User: Which surface does the binder cover? The target is a Staphylococcus NUDIX hydrolase: MDGYNLIIIYNKDINKVLMCKRVNEPFYGKYNFCGGKIEKNEKSEKAAYRELSEESNIQKSDVKLEHLTTLFYHMEEYYIDVYVGILNSNTIEIYGDENPLYWISIYEDFFDSKNFAGYGLIGHLLEESKRNFLKE

The starting design is an 80-residue minibinder: MKEEILKIFDKLAKKIEKFGDDNSPEALRAKYNRALETREELKSRGFSKEEIQEALKEFQERNGKSFKRMNQGLHPVKNF

A model of the two together, with the target as the first chain:
Amino acid sequence: MDGYNLIIIYNKDINKVLMCKRVNEPFYGKYNFCGGKIEKNEKSEKAAYRELSEESNIQKSDVKLEHLTTLFYHMEEYYIDVYVGILNSNTIEIYGDENPLYWISIYEDFFDSKNFAGYGLIGHLLEESKRNFLKE
Amino acid sequence: MKEEILKIFDKLAKKIEKFGDDNSPEALRAKYNRALETREELKSRGFSKEEIQEALKEFQERNGKSFKRMNQGLHPVKNF
């Protein structure tokens, strides 16, 4: 079963999340979290740090990633490991690669499928992070 | 034990079907809330994560063709 990841990054003040604006289909022009494919023989946590670094220049020293949940798509034969973390500084320099990056207020309506990828997935995962990571 | 969880997933699927193709923020949030309620019910009954995932796999396999029309994003029954 192929593995993928999504990485939720809160800024230090926990009032914004890091998102990329997709420049390709699917979900062209919509916001998604950083993430990608887990490589063969690659540990899931290592893949999360690698994808985050490649897509944003955020390094392992800048954030502690914690596993939030795993989404299983049994009929499609893949899974998504979701990680979450809080940046340890407000001065970390962020560079996008293929998709431009934006800090998005946590008060946006993340269930708005006009702006956010995944037909509610972004909203679902942020609500889960509030319950299970931020303990709200 | 597995059959009990499958019945609970059936109830969730029926609650979600009434939203149809409505992808408004309100409908998507409602689908999430129904899934959350179901997750809390499964937790309160003491089912293990392993039991829930085995039942979810069975449920998705039984309903696979009907799931083909669903979007790649979150479907409450697909993601526990």
């Amino acid at each position: 079963m192929d593995g993928y990841n999504l990485i939720i990054i809160y800024n230090k003040d926990i009032n914004k999340v890091l998102m990329c604006k997709r420049v390709n289909e699917p979900f062209y022009g919509k916001y998604n979290f950083c993430g990608g494919k887990i490589e063969k023989n690659e540990k899931s946590e290592k893949a999360a740090y690698r994808e985050l670094s490649e897509e944003s220049n955020i390094q392992k020293s800048d954030v502690k990633l914690e596993h939030l949940t795993t989404l299983f798509y049994h009929m499609e034969e893949y899974y998504i490991d979701v990680y979450v973390g809080i940046l340890n500084s407000n001065t970390i320099e962020i560079y996008g690669d293929e998709n431009p990056l934006y800090w998005i207020s946590i008060y946006e309506d993340f269930f708005d499928s006009k702006n956010f990828a995944g037909y509610g997935l972004i909203g679902h995962l942020l609500e889960e992070s509030k319950r299970n990571f931020l303990k709200e | 034990m597995k059959e009990e969880i499958l019945k609970i997933f059936d109830k969730l699927a029926k609650k979600i079907e009434k939203f149809g193709d409505d992808n408004s923020p309100e409908a998507l949030r409602a689908k999430y809330n129904r899934a959350l309620e179901t997750r809390e019910e499964l937790k309160s009954r003491g089912f293990s994560k392993e039991e829930i995932q085995e039942a979810l796999k069975e449920f998705q396999e039984r309903n696979g063709k009907s799931f083909k029309r669903m979007n790649q994003g979150l479907h409450p029954v697909k993601n526990f």

Expert: The binder's second helix lies against the target's Phe111 and the helix bearing His124, Glu127, Glu128 and Arg131. Its third helix and tail follow the target from Leu71 to Met75. All structures and binding outcomes here are computed, not measured.

User: Call the best design so far the reference. How does predicted affinity change with R29K+Y32H?

Expert: It falls. In the binder's second helix, Arg29 forms salt bridges with the target's Asp109 and Glu127, while Lys29 keeps only the packing against Phe111. His32 trades tyrosine's hydrogen bond to target Glu128 for one to His124, and the pose shifts. The lost bridges may matter, but the mutations aren't tested separately.

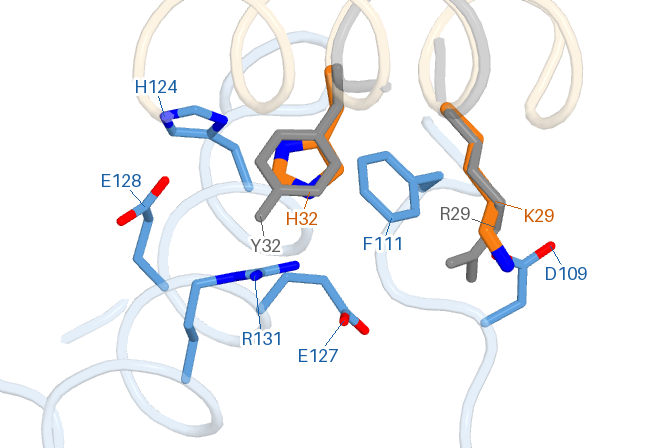
R29K+Y32H near target Asp109, Phe111, His124, Glu127 and Glu128, with old side chains gray, new ones orange and target residues blue. Here and below, any dashes link polar atoms that lie close in one sampled model; a bond that most other predictions lack is treated as absent in the text.

User: Does L28N help or hurt?

Expert: Neither, as modelled. Leu28 rests against the target's Phe111, Tyr119 and Gly120. Asparagine loses Tyr119 but adds a hydrogen bond to the Phe111 backbone, perhaps an even exchange. The starting design remains the reference.

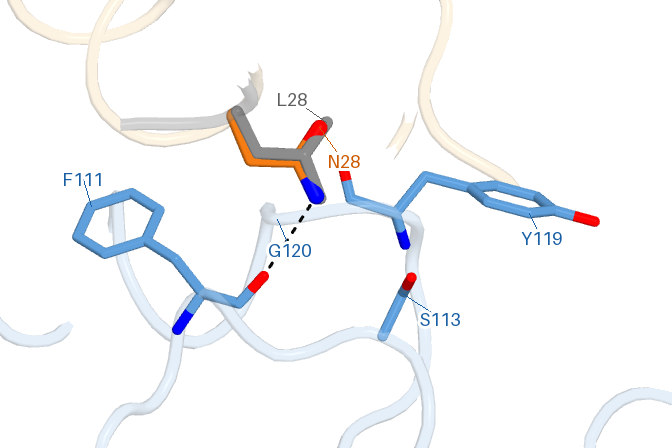
L28N beside target Phe111, Ser113, Tyr119 and Gly120.

User: Is P25D a stronger or weaker binder than the reference?

Expert: Much weaker, by prediction. Pro25, early in the second helix, sits against the target's Phe111 and Asp112, and the mutant has no reliable placement. Aspartate plausibly suffers from replacing a nonpolar ring with negative charge beside an acidic loop.

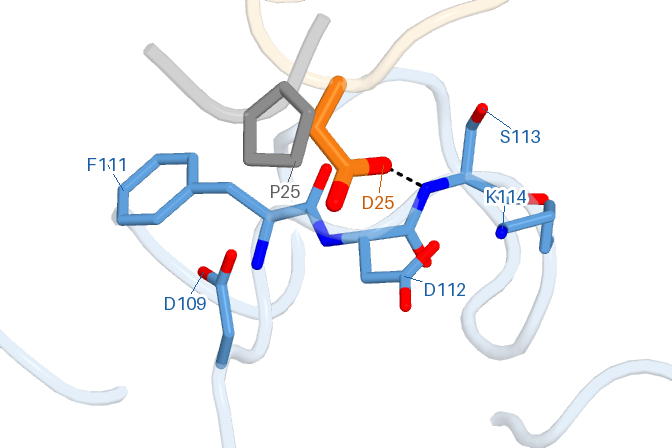
P25D beside target Asp109, Phe111 and Asp112.

User: True or false: L36R+R39A binds less tightly than the reference.

Expert: False; it is predicted to bind more tightly and becomes the reference. Arg36 lies against the target's Arg131, as leucine does, despite the like charges, and Ala39 gives up a salt bridge to target Glu128. Those changes don't explain a gain. The shifted pose might: the binder's Tyr32 leaves Glu127 and Glu128 for Gly120 and Leu121, and its Leu56 reaches His74.

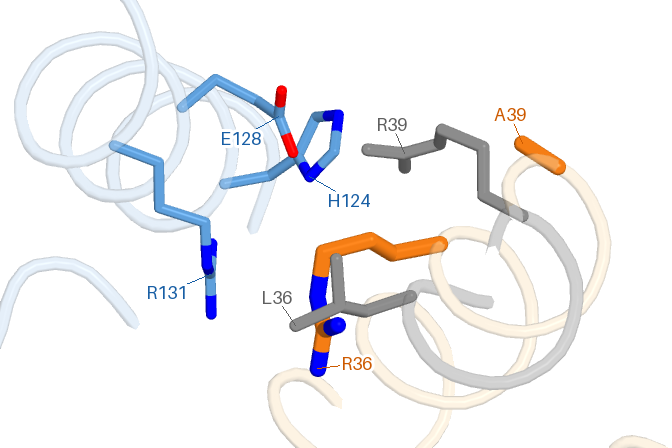
L36R+R39A near target His124, Glu128 and Arg131.

User: Is R29L+K57D worse at binding?

Expert: Yes, far worse in the prediction, with no dependable pose. Leucine cannot make Arg29's salt bridges to the target's Asp109 and Glu127. In the third helix, aspartate replaces the long lysine chain lying against target His74. Either loss could be responsible.

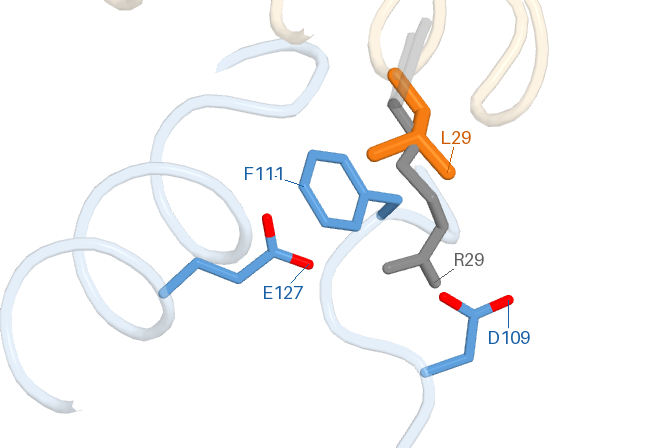
R29L near target Asp109, Phe111 and Glu127, with the mutant laid onto the earlier pose.

User: What happens to predicted affinity with Q53W+Q60I?

Expert: It drops. Both third-helix glutamines make hydrogen bonds, Gln53 to the target's His74 and Gln60 to the backbone of His74 and Met75. Trp53 merely touches His74, and Ile60 touches Met75. This edge seems to suit polar partners, though the two effects can't be separated.

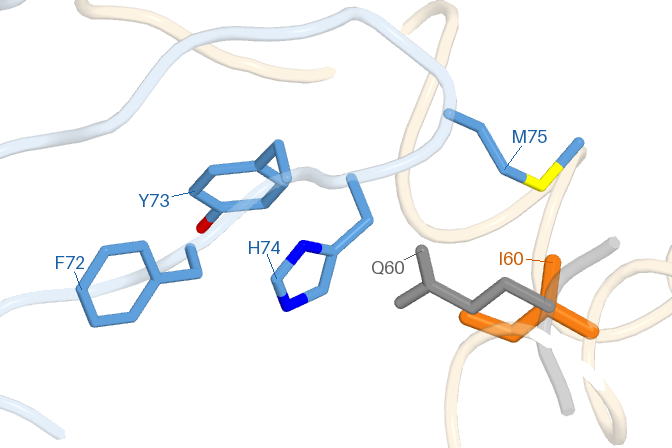
Q60I beside target Phe72, Tyr73, His74 and Met75.

User: Does N23D+Q72E help or hurt?

Expert: It helps predicted binding, so this mutant is the new reference. Asp23, in a binder loop, keeps asparagine's backbone hydrogen bond to the target's Ser113 and its contact with Tyr119. Glu72 only grazes Tyr119, against which Gln72 packs. Elsewhere, the binder's Gln60 gains a hydrogen bond to the target's Phe72 backbone, but the mutated residues' own contacts don't explain the improvement.

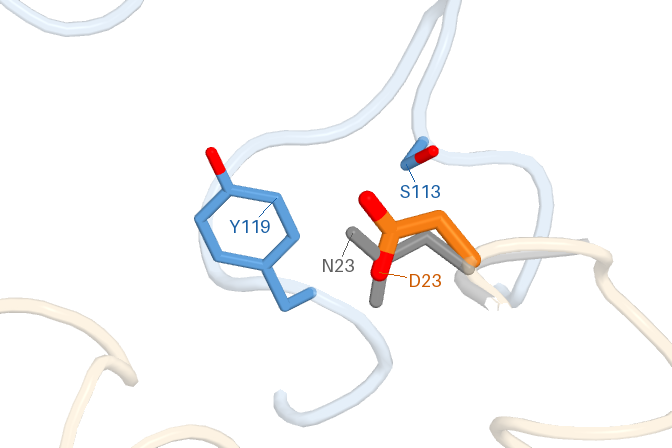
N23D beside target Ser113 and Tyr119.

User: Which describes L28N+N33R, stronger or weaker?

Expert: Neither; predicted binding is about equal, and the reference stays. Asn28 keeps leucine's contacts with the target's Tyr119 and Gly120 and adds hydrogen bonds to Ser113 and the Phe111 backbone, possibly just repaying the cost of shedding water. Asn33 hardly reaches target Glu127, and Arg33 finds no lasting partner.

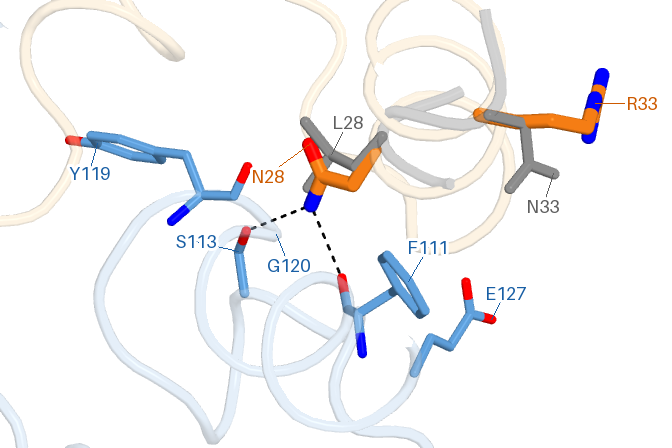
L28N+N33R near target Phe111, Ser113, Tyr119, Gly120 and Glu127.

User: True or false: P76V weakens binding.

Expert: False; predicted binding is far tighter, making this the reference. Pro76, near the end of the third helix, touches the target's Tyr4. Valine instead nestles among Leu6, Phe27, Asn32 and Ala117, and its backbone hydrogen-bonds to Arg22 and Asn32. Replacing proline frees a backbone NH and relaxes the chain's geometry, which probably lets this segment settle into the pocket.

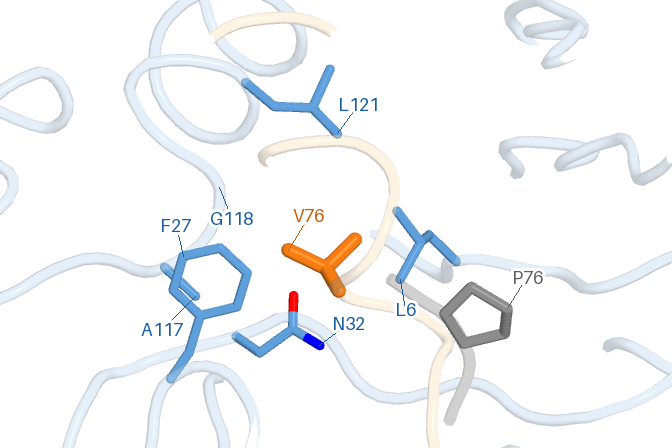
P76V among target Leu6, Phe27, Asn32 and Ala117, with the old binder laid onto the new pose.

User: Does K78L bind worse than that?

Expert: Yes, it is expected to be much worse. In the binder's tail, Lys78 forms a salt bridge with the target's Glu76, lies against Pro26 and Tyr78, and hydrogen-bonds through its backbone to Arg22. Leucine holds none of these, and the pose moves. Lysine's reach and charge appear to secure the tail.

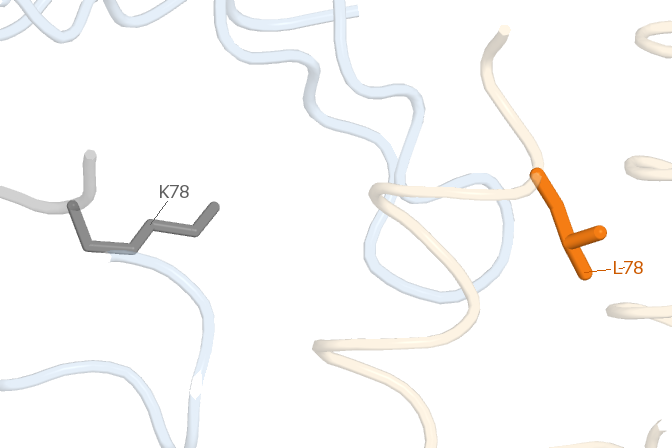
K78L, with the old binder laid onto the new pose.

User: Describe the change in predicted affinity from R69V+N71Y.

Expert: It declines. In the third helix, Arg69 lies against the target's Tyr119 and Asn71 against Tyr73. Neither replacement keeps a stable contact, and the binder shifts, losing Gln53's and Leu56's contacts with target His74. Valine may be too short, or tyrosine too bulky.

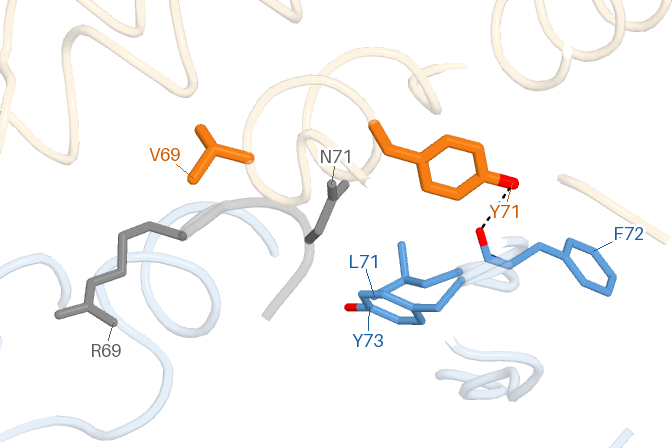
R69V+N71Y near target Leu71, Phe72 and Tyr73, with the old binder laid onto the new pose.

User: Does L56V+R69L help or hurt?

Expert: It hurts predicted binding badly. Leu56 touches the target's His74 and Arg69 its Tyr119, but both replacements lose contact and the binder adopts a different pose. Each is shorter than the original, so lost reach is a reasonable guess.

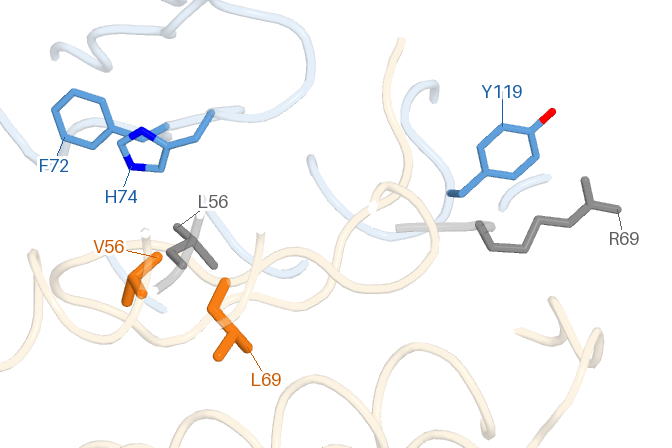
L56V+R69L near target Phe72, His74 and Tyr119.

User: Is E61K+K78M stronger or weaker?

Expert: Far weaker, as computed. Glu61 rests against the target's Met75, which Lys61 scarcely brushes. Met78 loses all of lysine's contacts, including the bridge to target Glu76, and the pose slips. Methionine is long but uncharged, so this fits a need for charge there, although E61K may contribute.

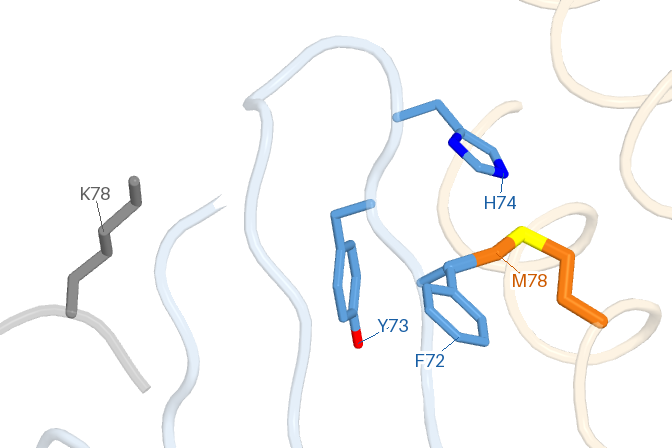
K78M and target Phe72, Tyr73 and His74, with the old binder laid onto the new pose.

User: True or false: V77G binds less tightly.

Expert: True, far less tightly in the model. Val77, ending the third helix, fills a hydrophobic patch of the target's Tyr4, Leu6, Tyr78 and Ile80. Glycine only skims Tyr4 and Ile80, likely leaving a gap and loosening the helix.

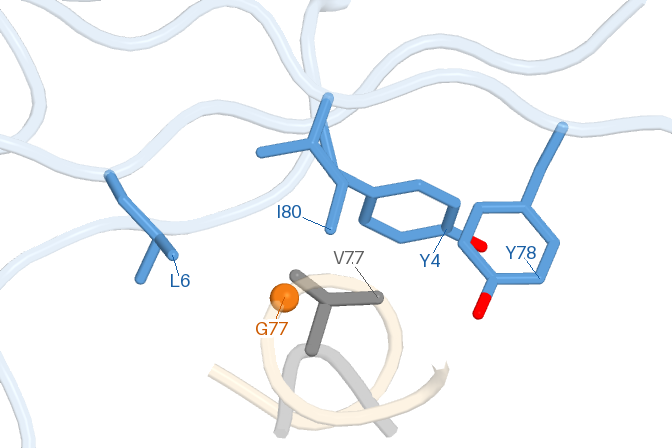
V77G beside target Tyr4, Leu6, Tyr78 and Ile80.

User: Is D21K worse at binding?

Expert: Yes, the prediction is worse. Neither aspartate nor lysine at this binder loop position makes lasting contact with the target, so the contacts don't explain it.

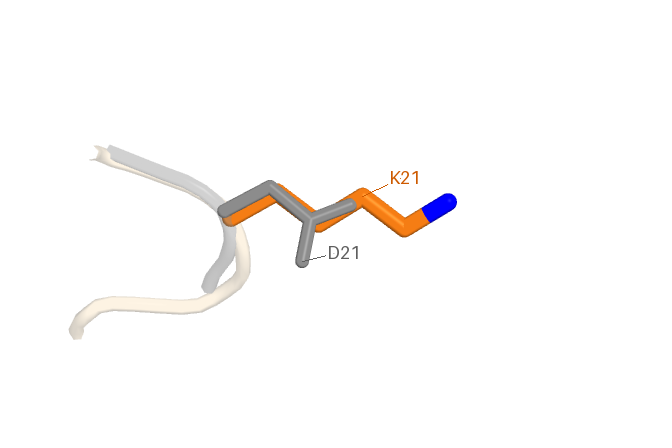
D21K in the binder's loop.

User: How does predicted affinity respond to D23Q+V77M?

Expert: It falls sharply. Gln23 keeps the backbone hydrogen bond to the target's Ser113 but loses Tyr119. Met77 loses valine's entire hydrophobic patch, and the pose shifts. Methionine may be too long for that site, though D23Q could share the blame.

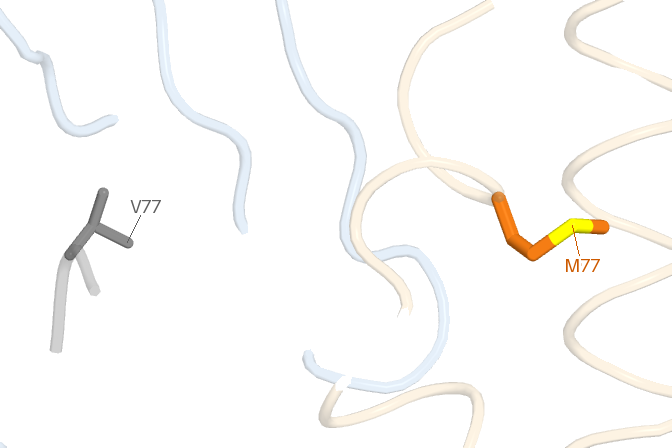
V77M, with the old binder laid onto the new pose.

User: Which design is best overall, and what does this target want?

Expert: The best carries N23D+L36R+R39A+Q72E+P76V and is predicted to bind far better than the start, with a confidently modelled interface: MKEEILKIFDKLAKKIEKFGDDDSPEALRAKYNRARETAEELKSRGFSKEEIQEALKEFQERNGKSFKRMNEGLHVVKNF

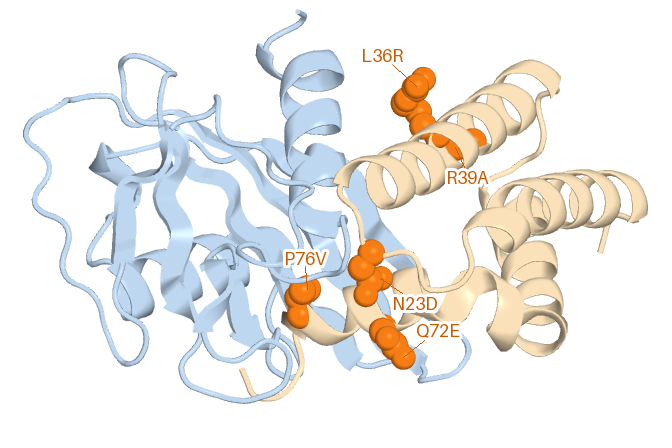
The final complex, with the target pale blue, the binder pale orange and side chains differing from the start as orange spheres.

The predictions favor compact hydrophobic residues at binder positions 76 and 77, valine at both, against the target's surface around Leu6. They favor Lys78 beside target Glu76, and Pro25 against Phe111. These have the clearest support, from single mutations.

Paired mutations suggest keeping the binder's Arg29 for the target's Asp109 and Glu127, Tyr32 near His124, Gln53, Leu56 and Gln60 around His74, and a long Arg69 at Tyr119. Binder position 28 accepts leucine or asparagine, and the salt bridge from position 39 appears dispensable.

The predictions argue against lysine at binder position 21, aspartate at 25, proline at 76, glycine and possibly methionine at 77, and uncharged replacements at 78.